# A nanobody against a ketosteroid isomerase-like protein

The surface covered by this nanobody, on a ketosteroid isomerase-like protein from Amycolatopsis, took in a pocket lined by helices and strands, a glycine-rich loop at its rim, and a stretch near the C-terminus.

Target sequence: MTANLEIDLENPDLTADPEIQNEVFMRAFNSGDGNIFNRLYREDAISNLSGGPLRGEERKQFIVDFIAKKPHLKSTVRSAWVAGDVSLVIVDFDLEVETEPGKRVTLHGSCTDVMRRGDDGKWAMVIDRPIADDMPQA

Starting nanobody: QVQLQESGGGLVQAGGSLRLSCAASGSTISENPVGWYRQAPGKQREFVAISKRRGTKYAGSVKGRFTISRDNAKNTVYLQMNSLEPEDTAVYYCNVATFVGPYWGQGTQVTVSA

This is the structural model for those sequences.
Amino acid sequence: MTANLEIDLENPDLTADPEIQNEVFMRAFNSGDGNIFNRLYREDAISNLSGGPLRGEERKQFIVDFIAKKPHLKSTVRSAWVAGDVSLVIVDFDLEVETEPGKRVTLHGSCTDVMRRGDDGKWAMVIDRPIADDMPQA
Amino acid sequence: QVQLQESGGGLVQAGGSLRLSCAASGSTISENPVGWYRQAPGKQREFVAISKRRGTKYAGSVKGRFTISRDNAKNTVYLQMNSLEPEDTAVYYCNVATFVGPYWGQGTQVTVSA
């Protein structure tokens, strides 16, 4: 079922289903377009990407710049909980990113994702916090 | 976001001890992998020690002599270096791994005299 999921990245909905959330997230991340990826996030979202919180326009621009480096993400759901209009999901990820032309490194880790159902019934990211397990490897 | 500053290097006689510090600012590093690396003149940078969530690892050449530790209240990682040998002479760097890439300190010189 999830392998054939049609995803509307123009008007995305992460939903309450953690497997759908993960697939939408990976598809948007791997699009190579940070403006597409930013659509998954609420305006008040916080991303903890380099050990500290980013928010607002700074968060959006940081993500655009990072995605422009054409990283590749694979992730799998480890754990998930939903309470009302709030979801917390833990994923295990593998991230490939190019550090300079022709040199790619792989980072393994886990991310804690918090999503919220808005007034329109759609779910969006409100907090994410990826943590590396080890140093990146070539 | 995160900035790292090493300190504690200097000149020491063989057999002596030094403790290096890697202090982080701009964000918390308590859950991130933090490593120590060193570079001697004319050589490539080499791994020394790493502290990560699953434990610690050491290069074979320093195992038993060097100890990595953390003080999360001070947002700082340490490298205790005992039984120093002239071969330990190098610039020592700390490094933290984050989702968006590694961050390196400026380095601190350790010189071990015979």

All structures and effects on binding were computed, not measured. Numbering is sequential along each chain, not by an antibody scheme. Each design was made from, and compared with, the best so far, called the template.

## The rim loop and the pocket

The S27L, T98I, V100S variant was predicted to bind better and became the template. Binder V100 had lain against target L49, S50, F62 and F66; serine kept both aromatic contacts and added a main-chain hydrogen bond with L49. I98 met target G51 where threonine had met S50, and L27 gave up serine's hydrogen bonds to that loop. No change could be credited individually.

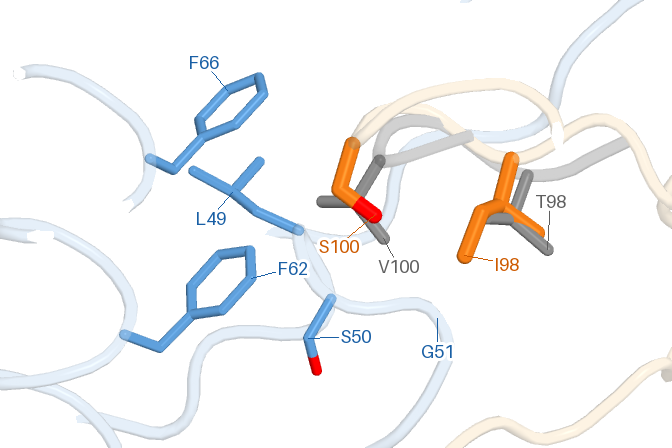
V100S and T98I near target L49, S50, G51, F62 and F66, with old side chains gray, new ones orange and the target blue. The close-ups each come from a single predicted structure, whose polar contacts are dashed; the description keeps to bonds found in a majority of the models.

The modelled interface for N32Y was likely worse than the template's. Tyrosine traded a hydrogen bond to the target A132 backbone for one to G51, and leaned on I131. It may have displaced its neighbours, since binder T28 lost its bond to G51 and E31 its contact with I131.

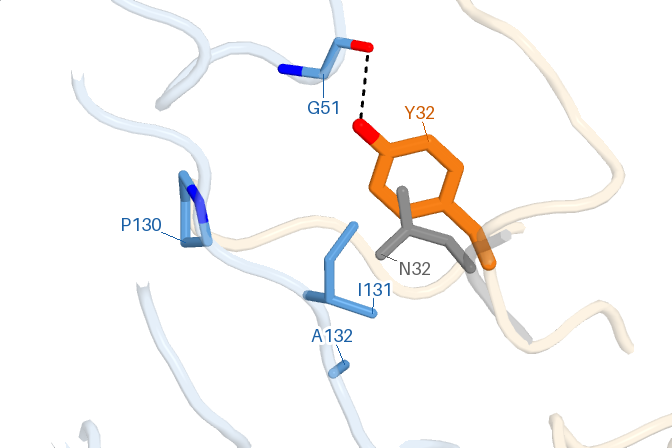
N32Y beside target G51, I131 and A132.

Variant L27A, I98F, G101A behaved in the model much like the template, which stayed. A27 still touched target G51, F98 spread over S50 and G51, and A101 made no steady contact, suggesting some latitude at these binder positions.

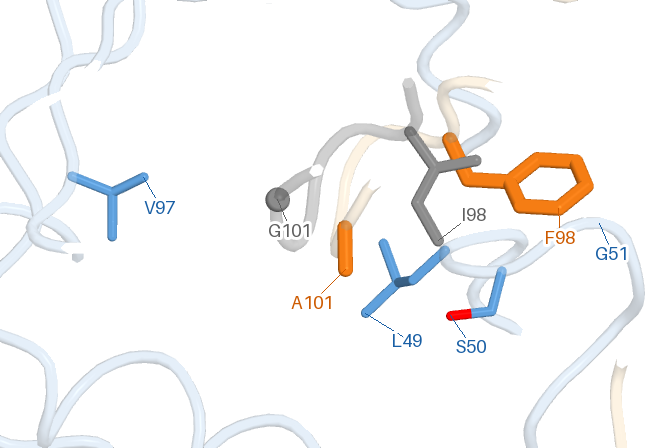
I98F and G101A near target S50, G51 and V97.

After G26L, I50V and F99E, the binder was expected to lose much affinity. Binder F99 had nestled among target F29, L49, F66, L73, F93, L95 and P130; of these, glutamate kept only L49 and P130. A charge in so oily a pocket was the likeliest cause, though not isolated. L26 made no steady contact, and V50 stayed on target M135.

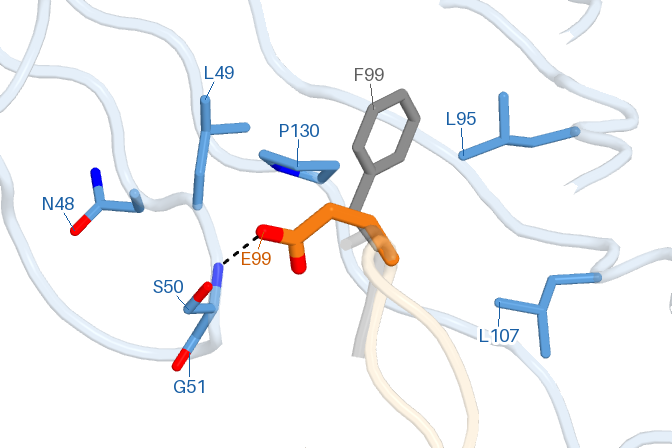
F99E among target L49, S50, L95 and P130.

The E31Q, P33I, S100F variant was predicted to bind far worse. It could not be placed reliably, so its contacts were unknown. In the template, binder E31 paired with target R129, P33 rested on A132, D134 and M135, and S100 sat against F62 and F66. Lost charge or added bulk could each have mattered.

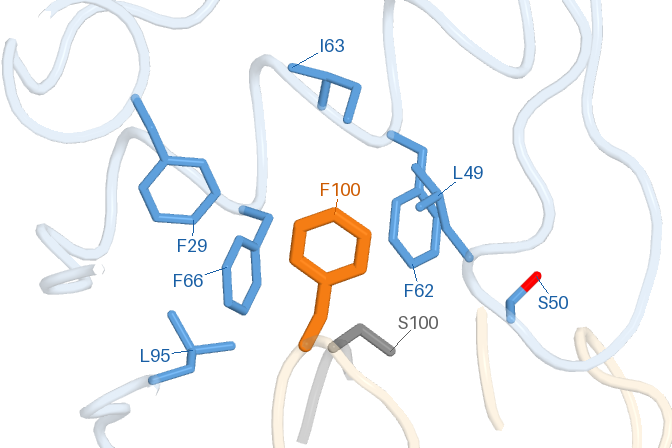
S100F near target L49, F62 and F66.

## The C-terminal stretch and its neighbours

For L27T, N32Y and I50E, the computed interface was likely better, and this became the template. T27 and Y32 both hydrogen-bonded to the target G51 backbone. Binder E50 kept isoleucine's contact with target M135 and bonded to its backbone, despite the like charge of D134 nearby, while framework Y37 reached M135, P136 and A138. Since N32Y alone had been unfavorable, its companions apparently offset or accommodated it.

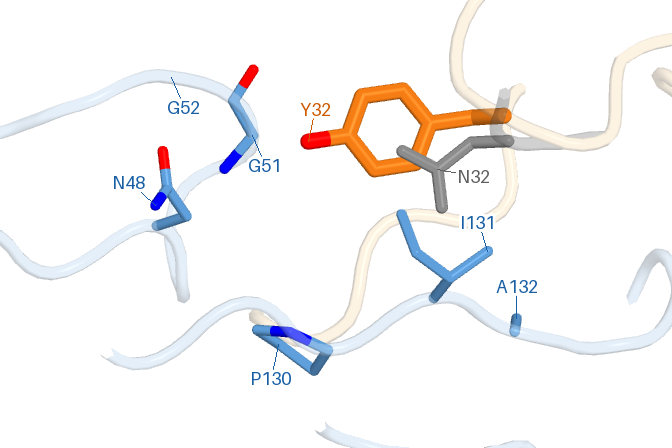
N32Y among target G51, P130, I131 and A132.

Variant Y32Q, V34L, F99E was modelled as a severely compromised binder, with no dependable placement. It removed the tyrosine spanning target G51 and I131, enlarged a residue grazing M135, and again charged the pocket residue. That fitted the earlier F99E result without isolating it.

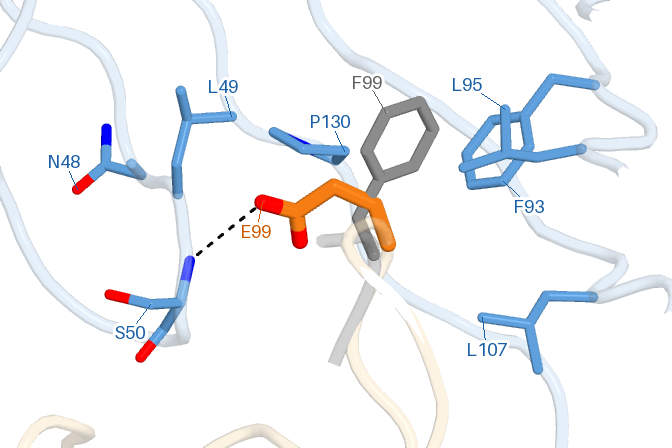
F99E near target L49, F93, L95 and P130.

## CDR3 in and around the pocket

After S100K, the predicted affinity fell far below the template's. Lysine kept the main-chain bond with target L49 and still touched F62 and F66, but lost serine's other bond to L49, while binder Y32 left G51. A long, charged side chain probably fitted poorly beside those rings.

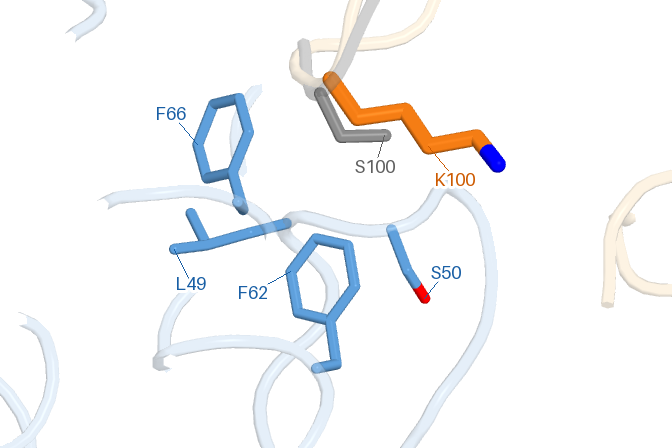
S100K beside target L49, S50, F62 and F66.

The K52R, I98T, S100R variant was predicted to bind far worse, and its position was uncertain. Binder K52 had formed a salt bridge with target D134, and I98 had covered S50 and G51. Given the lysine result, arginine at 100 was the main suspect.

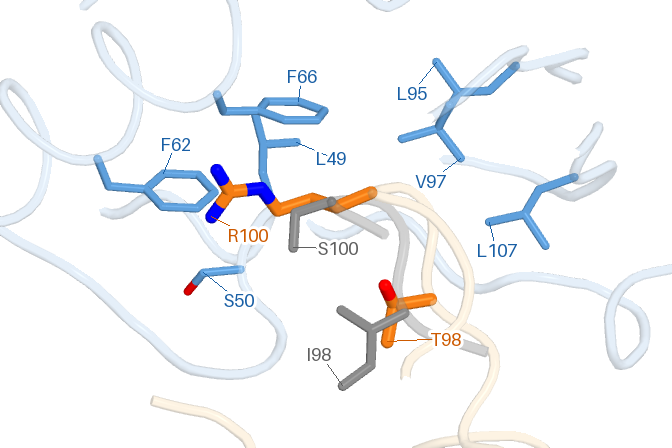
S100R and I98T laid onto the earlier design's pose, near target L49, S50, F62 and F66.

The modelled interface for F99Y was probably on a par with the template's, and phenylalanine stayed. Tyrosine touched the same target residues, F29, L49, F66, F93, L95 and P130, so the pocket seemed to tolerate a hydroxyl on the ring.

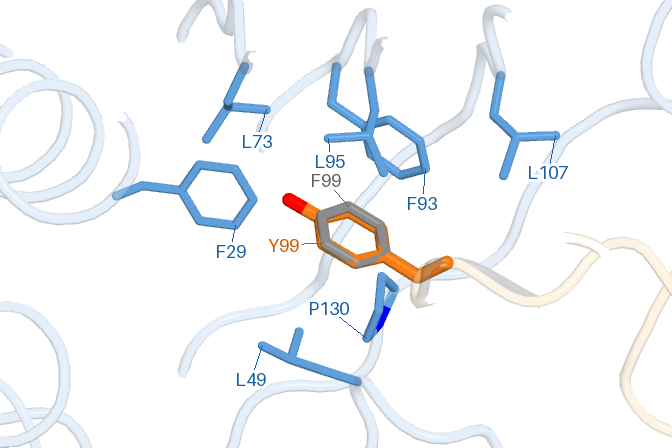
F99Y among target F29, L49, F93, L95 and P130.

Variant S100V, restoring the original residue, behaved as a much weaker binder in the calculation. Valine touched target L49, S50, F62 and F66 but lost the hydrogen bonds to L49, and binder P102 lost its bond to target T99. Branching may have held the backbones apart, which suggested that V100S had contributed to the first gain.

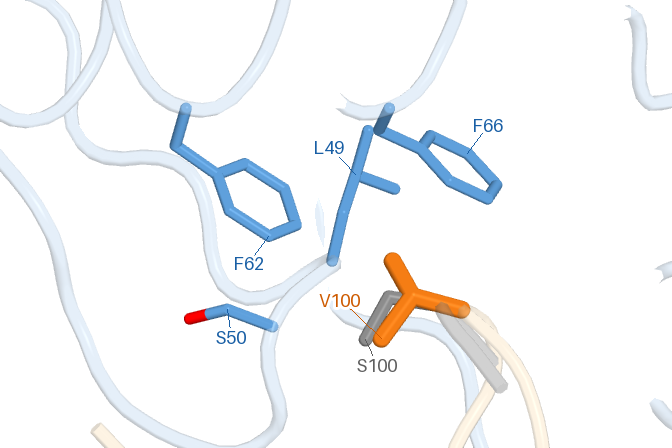
S100V against target L49, S50, F62 and F66.

After S100G, affinity was expected to match the template's, and serine was retained. Glycine gave up the contacts with target F62 and F66 yet kept the main-chain bond with L49. Small size and close backbone approach thus seemed to matter more than touching the rings.

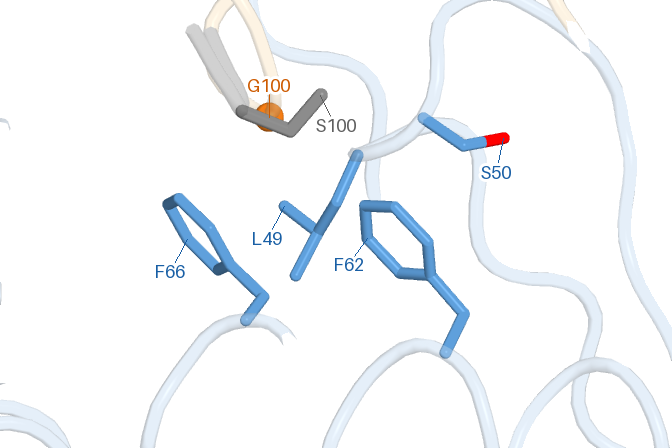
S100G beside target L49, S50, F62 and F66.

The Y32H, F99Y, P102D variant was predicted to bind far worse. Y99 kept its pocket contacts and had been neutral alone, pointing to the other changes. H32 lost target G51 and only brushed I131. Binder P102 had rested on target T99, V105, L107 and P136, a largely nonpolar patch of which aspartate kept only P136.

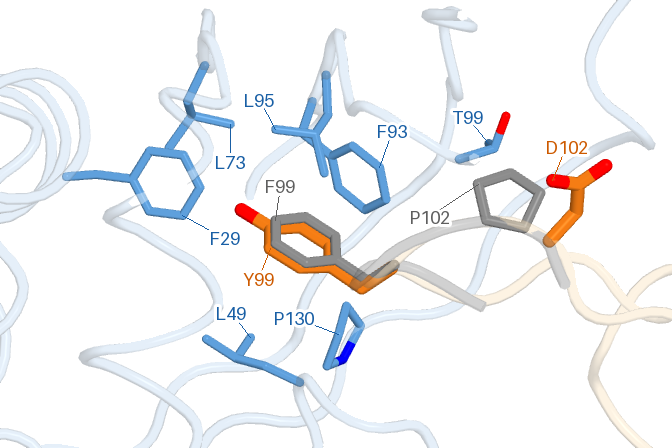
F99Y and P102D with target F29, L49, F93, L95 and T99.

For G35L, N95D and S100I, the computed interface was likely far worse, and no trustworthy pose emerged. Binder G35 had grazed target M135, and N95 had touched P136. Isoleucine at 100 repeated valine's branching, though the added bulk at 35 or charge at 95 could also have hurt.

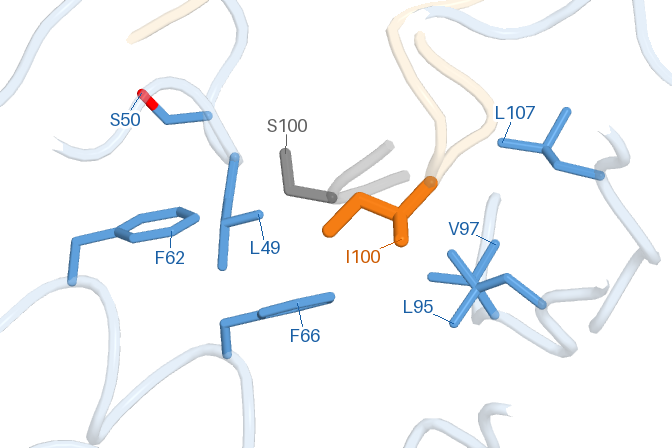
S100I laid onto the earlier design's pose, near target L49, S50, F62 and F66.

## The flanks of CDR3 and CDR1

Variant A97L, I98L, G101S was modelled as a weaker binder. L97 pressed on target A132, M135 and P136, which alanine had only skimmed; L98 stayed on S50 and G51, and S101 made no steady contact. The binder shifted, with its Y32 and Y37 losing hydrogen bonds, perhaps because leucine at 97 acted as a wedge.

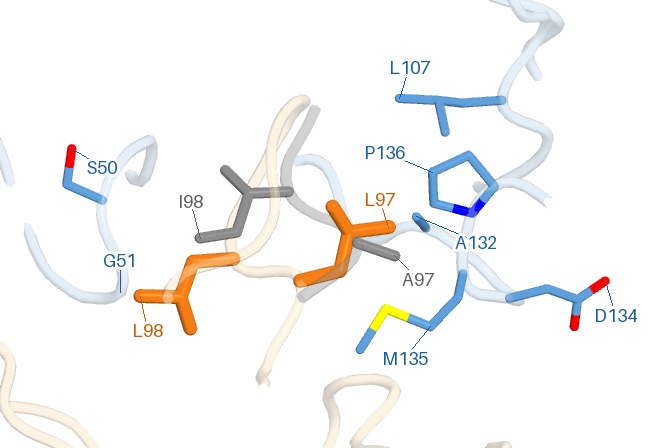
A97L and I98L near target S50, G51, A132, M135 and P136.

After Y103P, a gain in affinity was predicted, and this became the template. Neither residue touched the target steadily. Binder T27 and N95 gained contacts with target G51 and M135 while others were lost, so the contacts did not explain the result. Proline may have stiffened the base of CDR3.

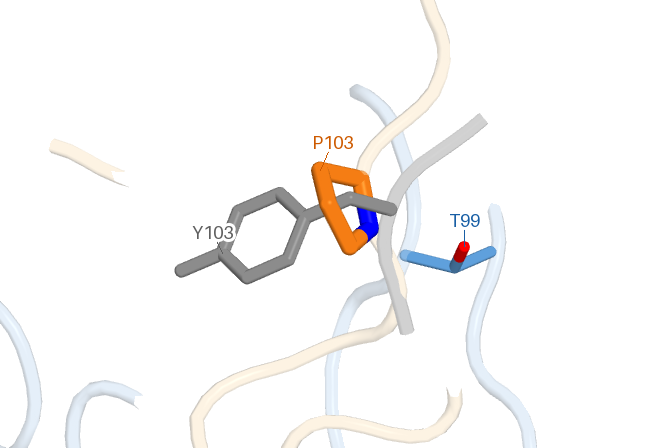
Y103P near target T99.

The P33K variant was predicted to bind worse. Proline had rested on target A132, D134 and M135. Lysine bonded to the A132 backbone and touched D133 and M135, but formed no salt bridge with either aspartate. Losing proline's compact, rigid fit probably outweighed the new bond.

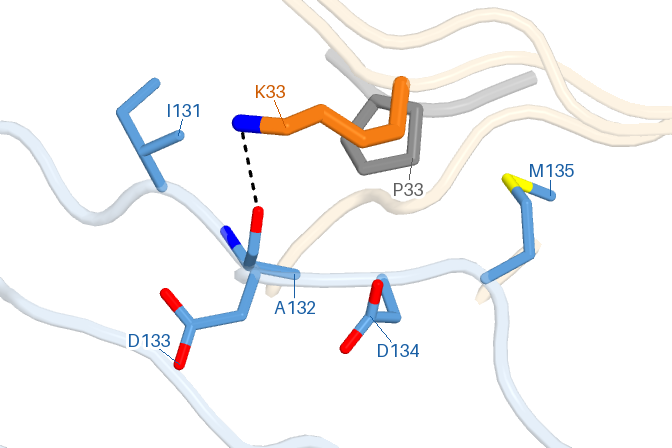
P33K along target A132, D133, D134 and M135.

## What this surface wants

The best design carried S27T, N32Y, I50E, T98I, V100S and Y103P. It had a confidently modelled interface and was predicted to bind far better than the start.

Final nanobody: QVQLQESGGGLVQAGGSLRLSCAASGTTISEYPVGWYRQAPGKQREFVAESKRRGTKYAGSVKGRFTISRDNAKNTVYLQMNSLEPEDTAVYYCNVAIFSGPPWGQGTQVTVSA

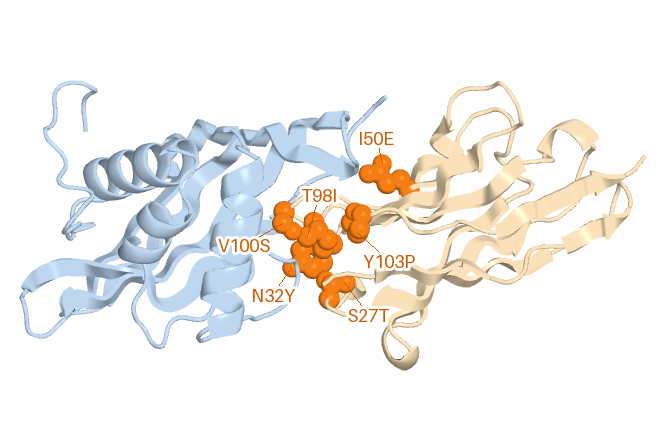
The final complex, with the target pale blue, the binder pale orange and side chains differing from the start as orange spheres.

The predictions favored an aromatic ring, phenylalanine or tyrosine, at binder position 99 in the hydrophobic pocket, followed by serine or glycine at 100 to pair with the target L49 backbone. They favored proline at 33 on the C-terminal stretch and, less directly, proline at 102 against target V105 and L107. Proline at 103 helped without steady contact.

Around that core, binder T27 and Y32 bonded to target G51, and E50 to M135, a trio favored only as a set. Binder E31 and K52 supplied salt bridges to target R129 and D134, though neither was tested alone. The predictions argued most clearly against branched or long, charged side chains at binder position 100 and lysine at 33, and, from combined changes only, against acids at 99 or 102 and bulk at 97.